Shaping an antibody against a ModE repressor domain protein

The starting design is an antibody Fv that sits across a mostly helical face of its target, the C-terminal part of a ModE repressor domain protein from Campylobacterales.

Target sequence: MVVKVKTWIEDDSEHLIFGGGKTQVLELIDETGSISEASKKVGMNYKKAWTHIKILQEYIEDDLVVVNKGRESGGTTLTPKAKELILKYKQLEAEVKAYSTKRFQEIFIADGNVIHCTKDKQDV

Starting design: VH: QVQLVQSGAEVKKPGASVKVSCKAFGYTSTRYRIHWVRQAPGQGLEWVGWIRMDSGKTNYAQKFQGRVTMTRDTSISTAYMELSRLRSDDTAVYYCARQDAEEPYILIWGQGTMVTVSS VL: DIQMTQSPSSVSASVGDRVTIACRASESIEFHVNWYQQRPGKAPQLLIYAADDLESGVPSRFSGSGSGTDFTLTINSLQPEDFATYYCQQTFEDPYTFGGGTKLEIK

Here is the predicted structure of the unmutated complex.
């Protein structure tokens, strides 16, 4: 059995600030150099991807992307702040998942708990 | 619905200052910007700058640096624009416009405030 | 600063005509363009945002198109209430500059 966890951050009015989806978009921009390419890879409308970026920039009061204005391919790079946010979100997600996995084993699986592993029983 | 209501018309002499207010109704969040835009008689629209209501951070067009000050009072949902060392070519209608954090492409405009600078 | 060049500066047309107004940015602004209608003595009103998205309550005879540097506002089947001045505005970066305006006059 595997515990699954979803983590996202909201403001006090329950508006979504940051989560797995926005992190994935930013990572793909970093990999491809393009918001257009990143949006295609996640199956997201290009304007919607831009909207998510603009909304997040308003919440953090800082830039997350730099759009290059030449004829250069790609055209978009992440700021240091965006890279920092990705790393922090990934750390939070990993720590929550590790803790949840540990607690599931302790609460549901350990000897004397409600769930028994039927794989250990031999049927005849 | 969100409405922006601006202070009344002002008549000023050259060298004076003017302070225009912009009060937001029908909204309780501070996560928005107020932009200021002016329009001289018979002329087009000119961006002056913005203020963030949540932090008070501002950004001014270069033309107005050193003469404009934007402030806000979140307790009464009001933004202010003060323009100093007035000249006759500052005669214009001054508009405020609201840009919400959740709808970053949409601007909702106030009714405008006429500022006349004359001897 | 990004310059927004709007053309024509004025246009005369009849009720029922199709009118197009052009706006060109001095550098790529992707889709970050708003279009406004301003009737005499009134504040500007948003018609189109993000190049081609129609604001709530705006008649479907208005449409926007373009990306990059070249944008158009189209009015299909011009109505008497469409007599006004129209402005484009880039919302890509500060300062949020405006085009010079197009005055639409009904013949």

All structures and outcomes here are computed, and none has been confirmed by experiment. Binder residues are labelled heavy or light and numbered sequentially along each chain, not by an antibody scheme.

The heavy chain meets an acidic patch, where heavy R33 and R52 form salt bridges with target E58 and the latter also reaches target E61. The light chain faces basic residues, pairing light D52 and D53 with target K47, and light E27 and E93 with target K69. Light F31, H32 and F92 gather around target W50, while heavy P104 and Y105 lie against target K54. Each mutant is built on the best design so far, called the working design, and compared with it.

The first mutant carries light E30M and T91W. The original glutamate hydrogen-bonds to target Y46, and the threonine backbone to target K54. The result is predicted to be a far looser binder than the working design. It cannot be placed reliably on the target, though a lost hydrogen bond and crowding by tryptophan are plausible causes.

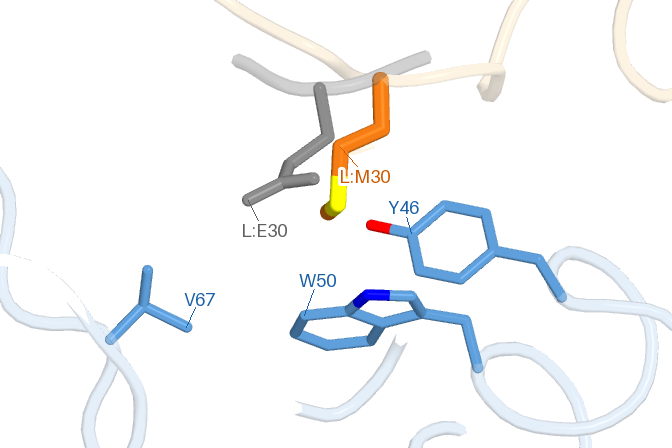
Light E30M near target Y46, W50 and V67, with the old side chain gray, the new one orange and target residues blue. Dashes in these pictures mark polar contacts in a single prediction; the text goes by what most predictions agree on, which may be fewer bonds.

Next come heavy R31M, heavy E102D and light F31S. The arginine rests on target Y59, the glutamate bonds to that tyrosine and touches target H15, and the phenylalanine covers target Y46, K47 and W50. In summary, the prediction is a large setback. The new contacts are uncertain, but serine probably cannot replace such a broad aromatic surface.

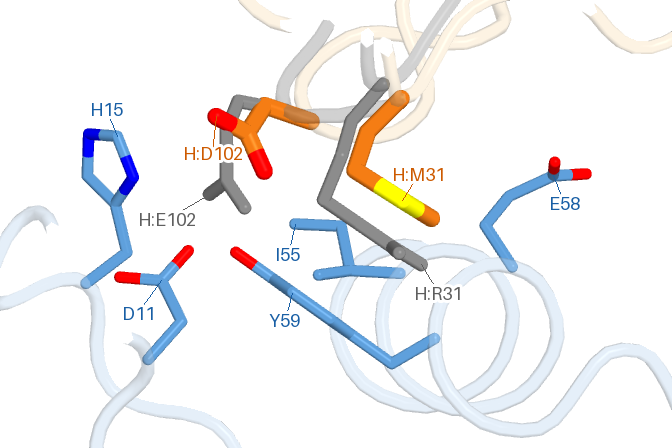
Heavy E102D and R31M, overlaid on the working design's pose near target H15, E58 and Y59.

Heavy P104Q and light H32I replace a proline lying against target K54 and I55 and a histidine against target W50. The pair is worth a look because it severely impairs predicted binding. No clear binding mode emerges. Glutamine may relax a loop that proline holds in shape, and isoleucine offers no flat ring to the tryptophan.

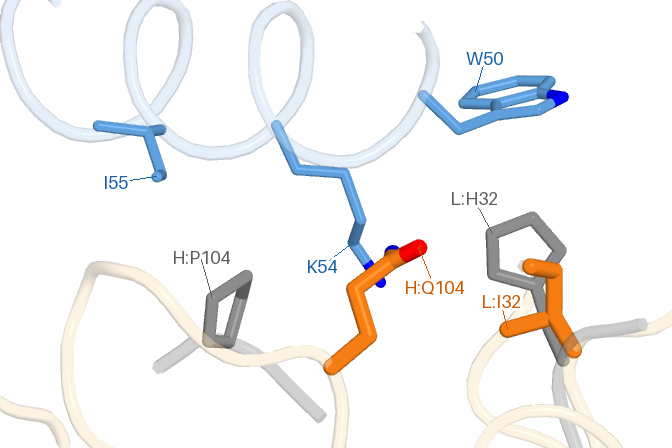
Heavy P104Q and light H32I, overlaid on the working design's pose near target W50, K54 and I55.

Heavy R31W and Y105Q alter the residues touching target Y59 and K54, respectively. The resulting antibody is expected to bind much more loosely than the working design. Its placement is unresolved, so the loss of a ring beside the lysine is only one possible explanation.

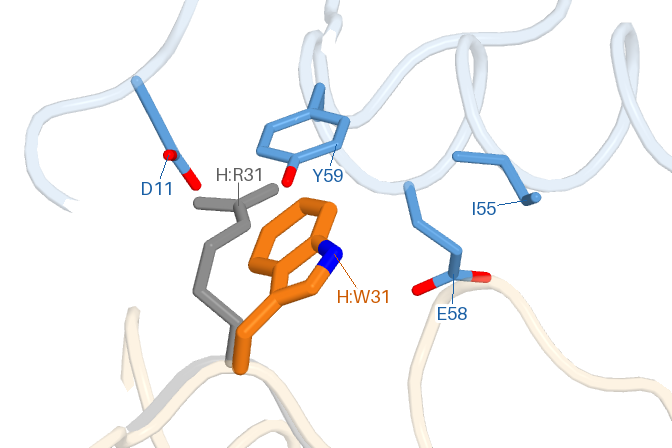
Heavy R31W, overlaid on the working design's pose near target D11, E58 and Y59.

Light T91Y and F92Y put tyrosines where the threonine backbone bonds to target K54 and the phenylalanine contacts target W50 and V67. The computed verdict is a major setback, with no dependable pose. Both mutants with a large ring at light 91 fare badly, which suggests limited room, although neither tests that substitution alone.

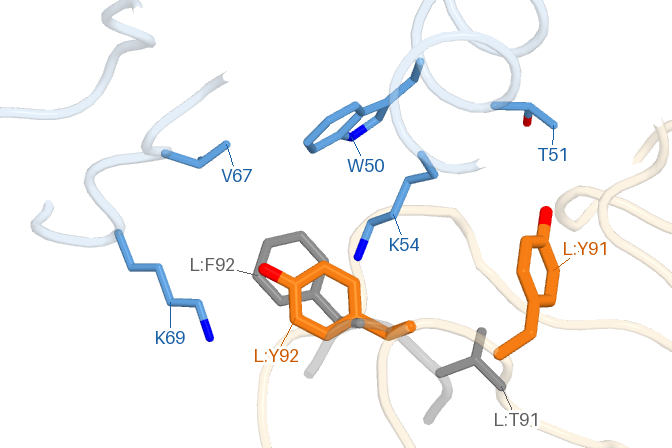
Light F92Y and T91Y near target W50, K54 and V67.

Heavy P104G removes the ring against target K54 and I55, while light Y96S shrinks a residue that only grazes target K54. Together they impair modelled binding. The contacts cannot be read with confidence, but glycine may leave heavy CDR3 too flexible.

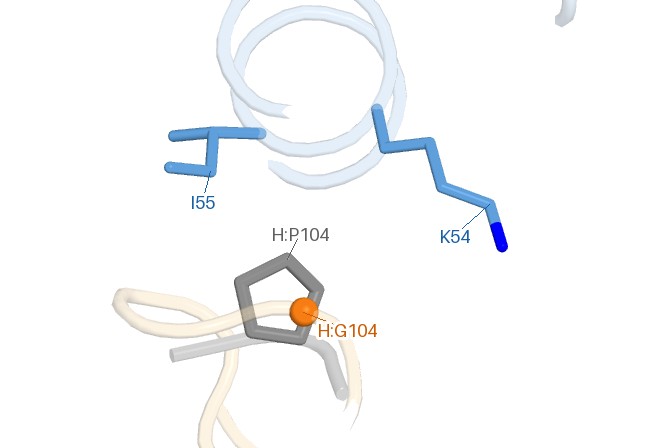
Heavy P104G beside target K54 and I55.

Heavy R31F, heavy S55L and light E30W replace an arginine resting on target Y59 and the hydrogen-bond partners of target E61 and Y46. This mutant is predicted to be a far looser binder than the working design and finds no settled position. Hydrophobic replacements may leave the target's polar groups unsatisfied.

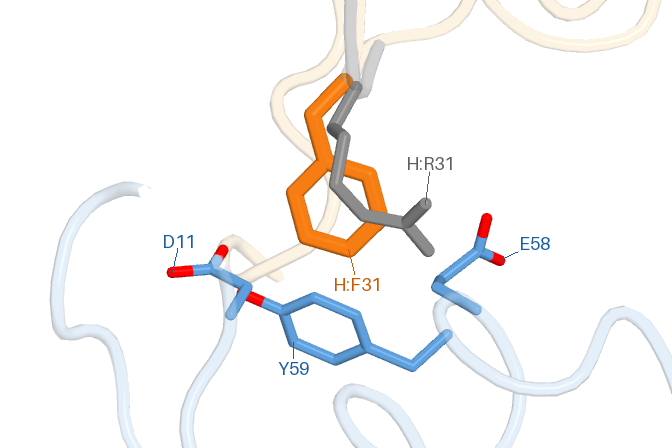
Heavy R31F, overlaid on the working design's pose near target D11, E58 and Y59.

Light E30D shortens the acid bonded to target Y46, and light Y96W enlarges the ring that brushes target K54. In summary, the prediction is an improvement, and both substitutions enter the working design. Light D30 keeps the hydrogen bond and now also nestles against target Y46, while light W96 makes no lasting target contact. Light T91 loses its bond to target K54, and light F92 its contact with target W50. The shorter acid may fit more snugly, though the tryptophan could help indirectly by supporting nearby loops.

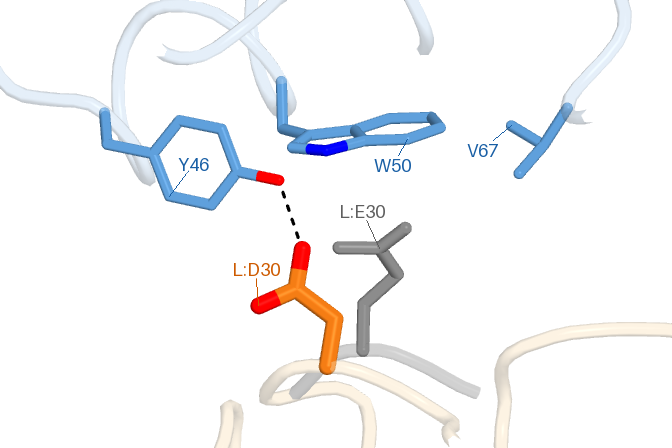
Light E30D near target Y46, W50 and V67.

Heavy R31H and light D30Y change residues that now both touch and hydrogen-bond to a target tyrosine, Y59 and Y46 respectively. This pair is instructive because it hardly moves predicted binding. Heavy H31 stays against target Y59 and bonds to target D11, while light Y30 leaves target Y46 for V67. Heavy A101 and E102 gain packing against target Y59, and light F92 regains target W50. Gains and losses may cancel, and the working design stands.

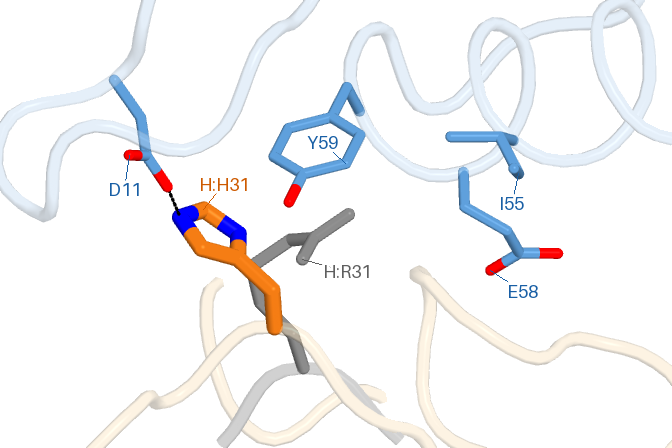
Heavy R31H near target D11, E58 and Y59.

Heavy R31H is next paired with heavy R52Y. The first arginine contacts target Y59, and the second forms salt bridges with target E58 and E61. The result is a tighter predicted binder and becomes the working design. Heavy H31 still rests on target Y59, and heavy Y52 hydrogen-bonds to target E58 while lying against E61. Heavy K57 reaches the backbone of target E61, and heavy A101 and E102 close onto target Y59. These gains may outweigh the lost salt bridges, but neither substitution can take sole credit.

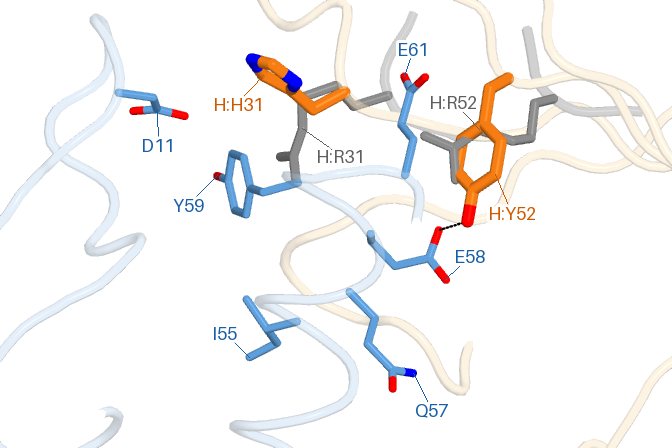
Heavy R52Y and R31H near target E58, Y59 and E61.

Heavy E102L replaces the glutamate that touches target H15 and bonds to target Y59, and light F31W enlarges the ring over target Y46, K47 and W50. The computed outcome is a large setback. Leucine keeps only the contact with target H15, whereas tryptophan retains the old ring's partners. Backbone hydrogen bonds involving heavy K57 and light T91, the latter regained in the working design, disappear, as does the packing of light D30 against target Y46. Losing hold of target Y59 may be costly, and the bigger ring may displace its neighbours.

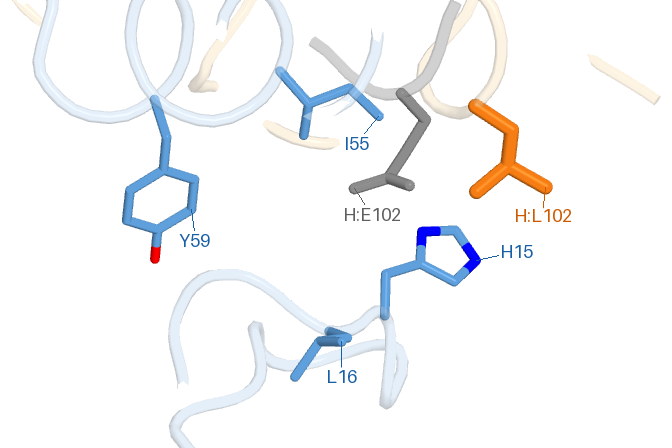
Heavy E102L near target H15, L16, I55 and Y59.

Heavy S55N changes a hydrogen-bond partner of target E61, and light A50Q lengthens a residue that touches target K47 and bonds to it through the backbone. The pair deserves attention because it impairs predicted binding despite adding contacts. Both residues keep the old interactions, heavy N55 adds packing against target E61, and light Q50 bonds to target T51. However, heavy K57 and light T91 lose their bonds to the target, so the longer side chains may shift the overall fit.

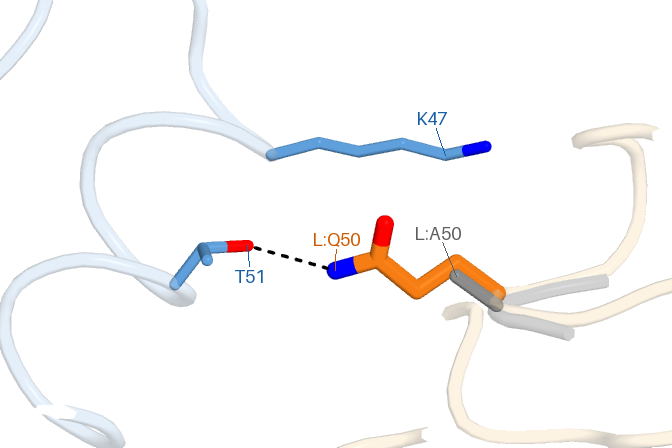
Light A50Q beside target K47 and T51.

Light E27D, F92H and E93R alter both acids paired with target K69 and the ring against target V67. The resulting binder is expected to be far looser than the working design. No reliable pose is found, but shortening one acid and reversing the other's charge probably spoils the lysine's surroundings.

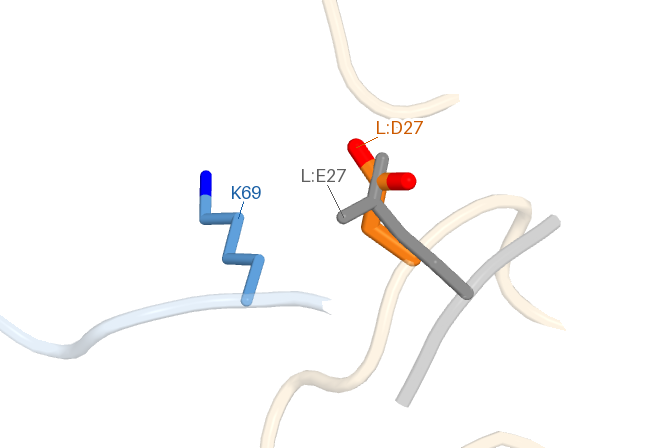
Light E27D beside target K69.

Heavy P104E, heavy Y105H and light E93Y replace the proline on target K54 and I55, the tyrosine now on target T51 and K54, and an acid paired with target K69. In summary, this is a severe predicted setback, with the pose left uncertain. Every mutant lacking the proline does worse, consistent with a role in shaping the loop, though each carries other substitutions.

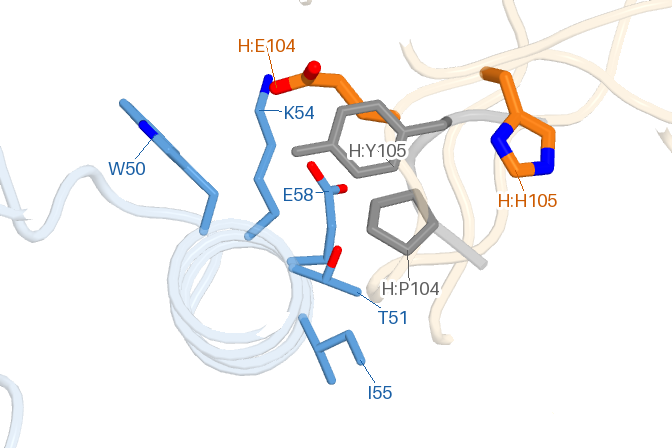
Heavy P104E and Y105H, overlaid on the working design's pose near target T51, K54 and I55.

Another mutant combines heavy Y52R, heavy D54N and light H32F. The tyrosine contacts target E58 and E61, the aspartate sits near the like-charged target E61, and the histidine now touches target W50 and K54. The combination is worth a look because it improves predicted binding, and it becomes the working design. Heavy R52 restores a salt bridge to target E58, heavy N54 hydrogen-bonds to target E61, and light F32 keeps the histidine's partners. Heavy Y105 trades packing against target K54 for hydrogen bonds to target T51, and light T91 loses its backbone bond. Turning repulsion into a hydrogen bond is a likely contributor, though its effect is not isolated.

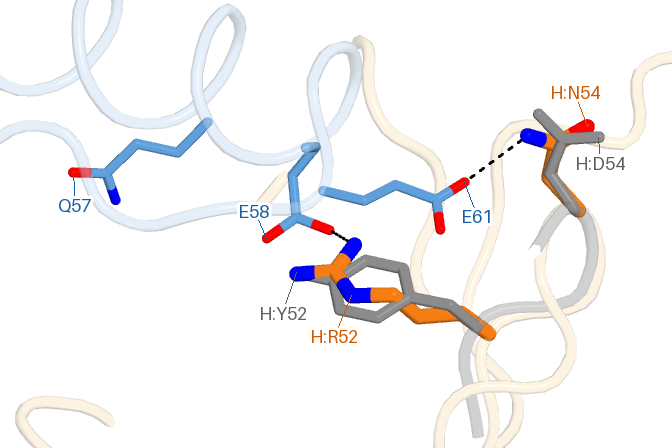
Heavy Y52R and D54N near target Q57, E58 and E61.

Light F31Y adds a hydroxyl to the ring over target Y46, K47 and W50, and light A50E replaces the alanine against target K47. The modelled result is a much looser binder than the working design, without a trustworthy pose. An acid near lysine sounds attractive, but space may be tight, and light D52 and D53 already supply negative charge there.

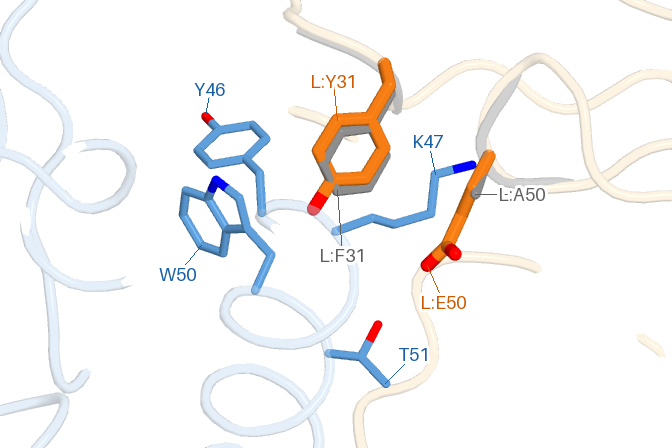
Light F31Y and A50E, overlaid on the working design's pose near target Y46, K47, W50 and T51.

Heavy H31R and light F32H restore starting residues where histidine touches target Y59 and phenylalanine touches target W50 and K54. The predicted verdict is a setback. Heavy R31 adds a bond to the backbone of target Y59 and a salt bridge with target E61, but light H32 loses target K54. Heavy Y105 returns to that lysine and gives up its bonds to target T51. The central contacts may matter more than the added charge pair.

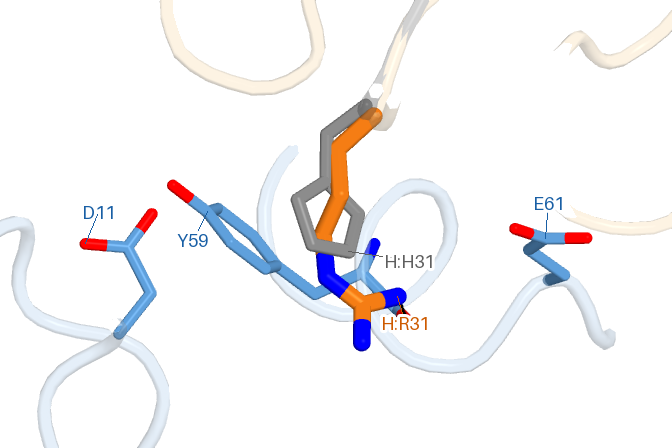
Heavy H31R near target D11, Y59 and E61.

The best design overall therefore carries heavy R31H and D54N with light E30D, H32F and Y96W, while heavy 52 is back to arginine. It is predicted to bind far better than the start, with moderate confidence in the modelled interface.

Final design: VH: QVQLVQSGAEVKKPGASVKVSCKAFGYTSTHYRIHWVRQAPGQGLEWVGWIRMNSGKTNYAQKFQGRVTMTRDTSISTAYMELSRLRSDDTAVYYCARQDAEEPYILIWGQGTMVTVSS VL: DIQMTQSPSSVSASVGDRVTIACRASESIDFFVNWYQQRPGKAPQLLIYAADDLESGVPSRFSGSGSGTDFTLTINSLQPEDFATYYCQQTFEDPWTFGGGTKLEIK

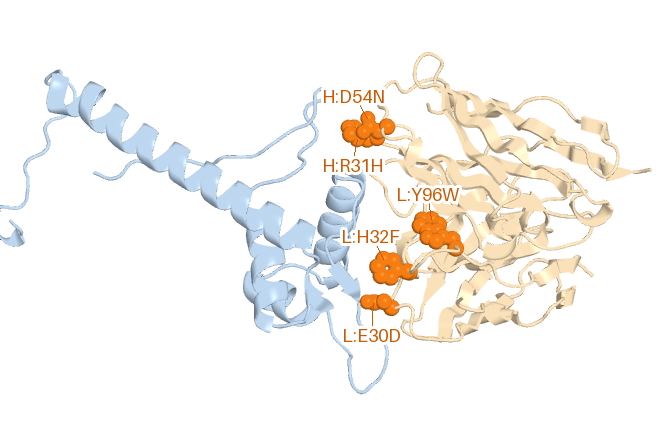
The final complex, with the target pale blue, the binder pale orange and side chains that differ from the start as orange spheres.

Against this target, the predictions favor a closely packed centre flanked by complementary charges. In the centre, they favor phenylalanines at light 31 and 32 around target W50, another at light 92 against target V67, proline at heavy 104 against target K54 and I55, and tyrosine at heavy 105 bonding to target T51. Light D30 suits target Y46, and heavy H31 and E102 suit target Y59. The acidic target E58 and E61 are best met by arginines at heavy 33 and 52, with tyrosine also workable at the latter, and by neutral hydrogen-bond donors at heavy 54 and 55. Target K47 is paired with acids at light 52 and 53, and target K69 with acids at light 27 and 93.

The predictions disfavor large rings at light 91, longer side chains at light 50, an acid at heavy 54, and replacement of light F31, light E93 or heavy E102, P104 and Y105. Because the substitutions always come in groups, each of these preferences remains an inference.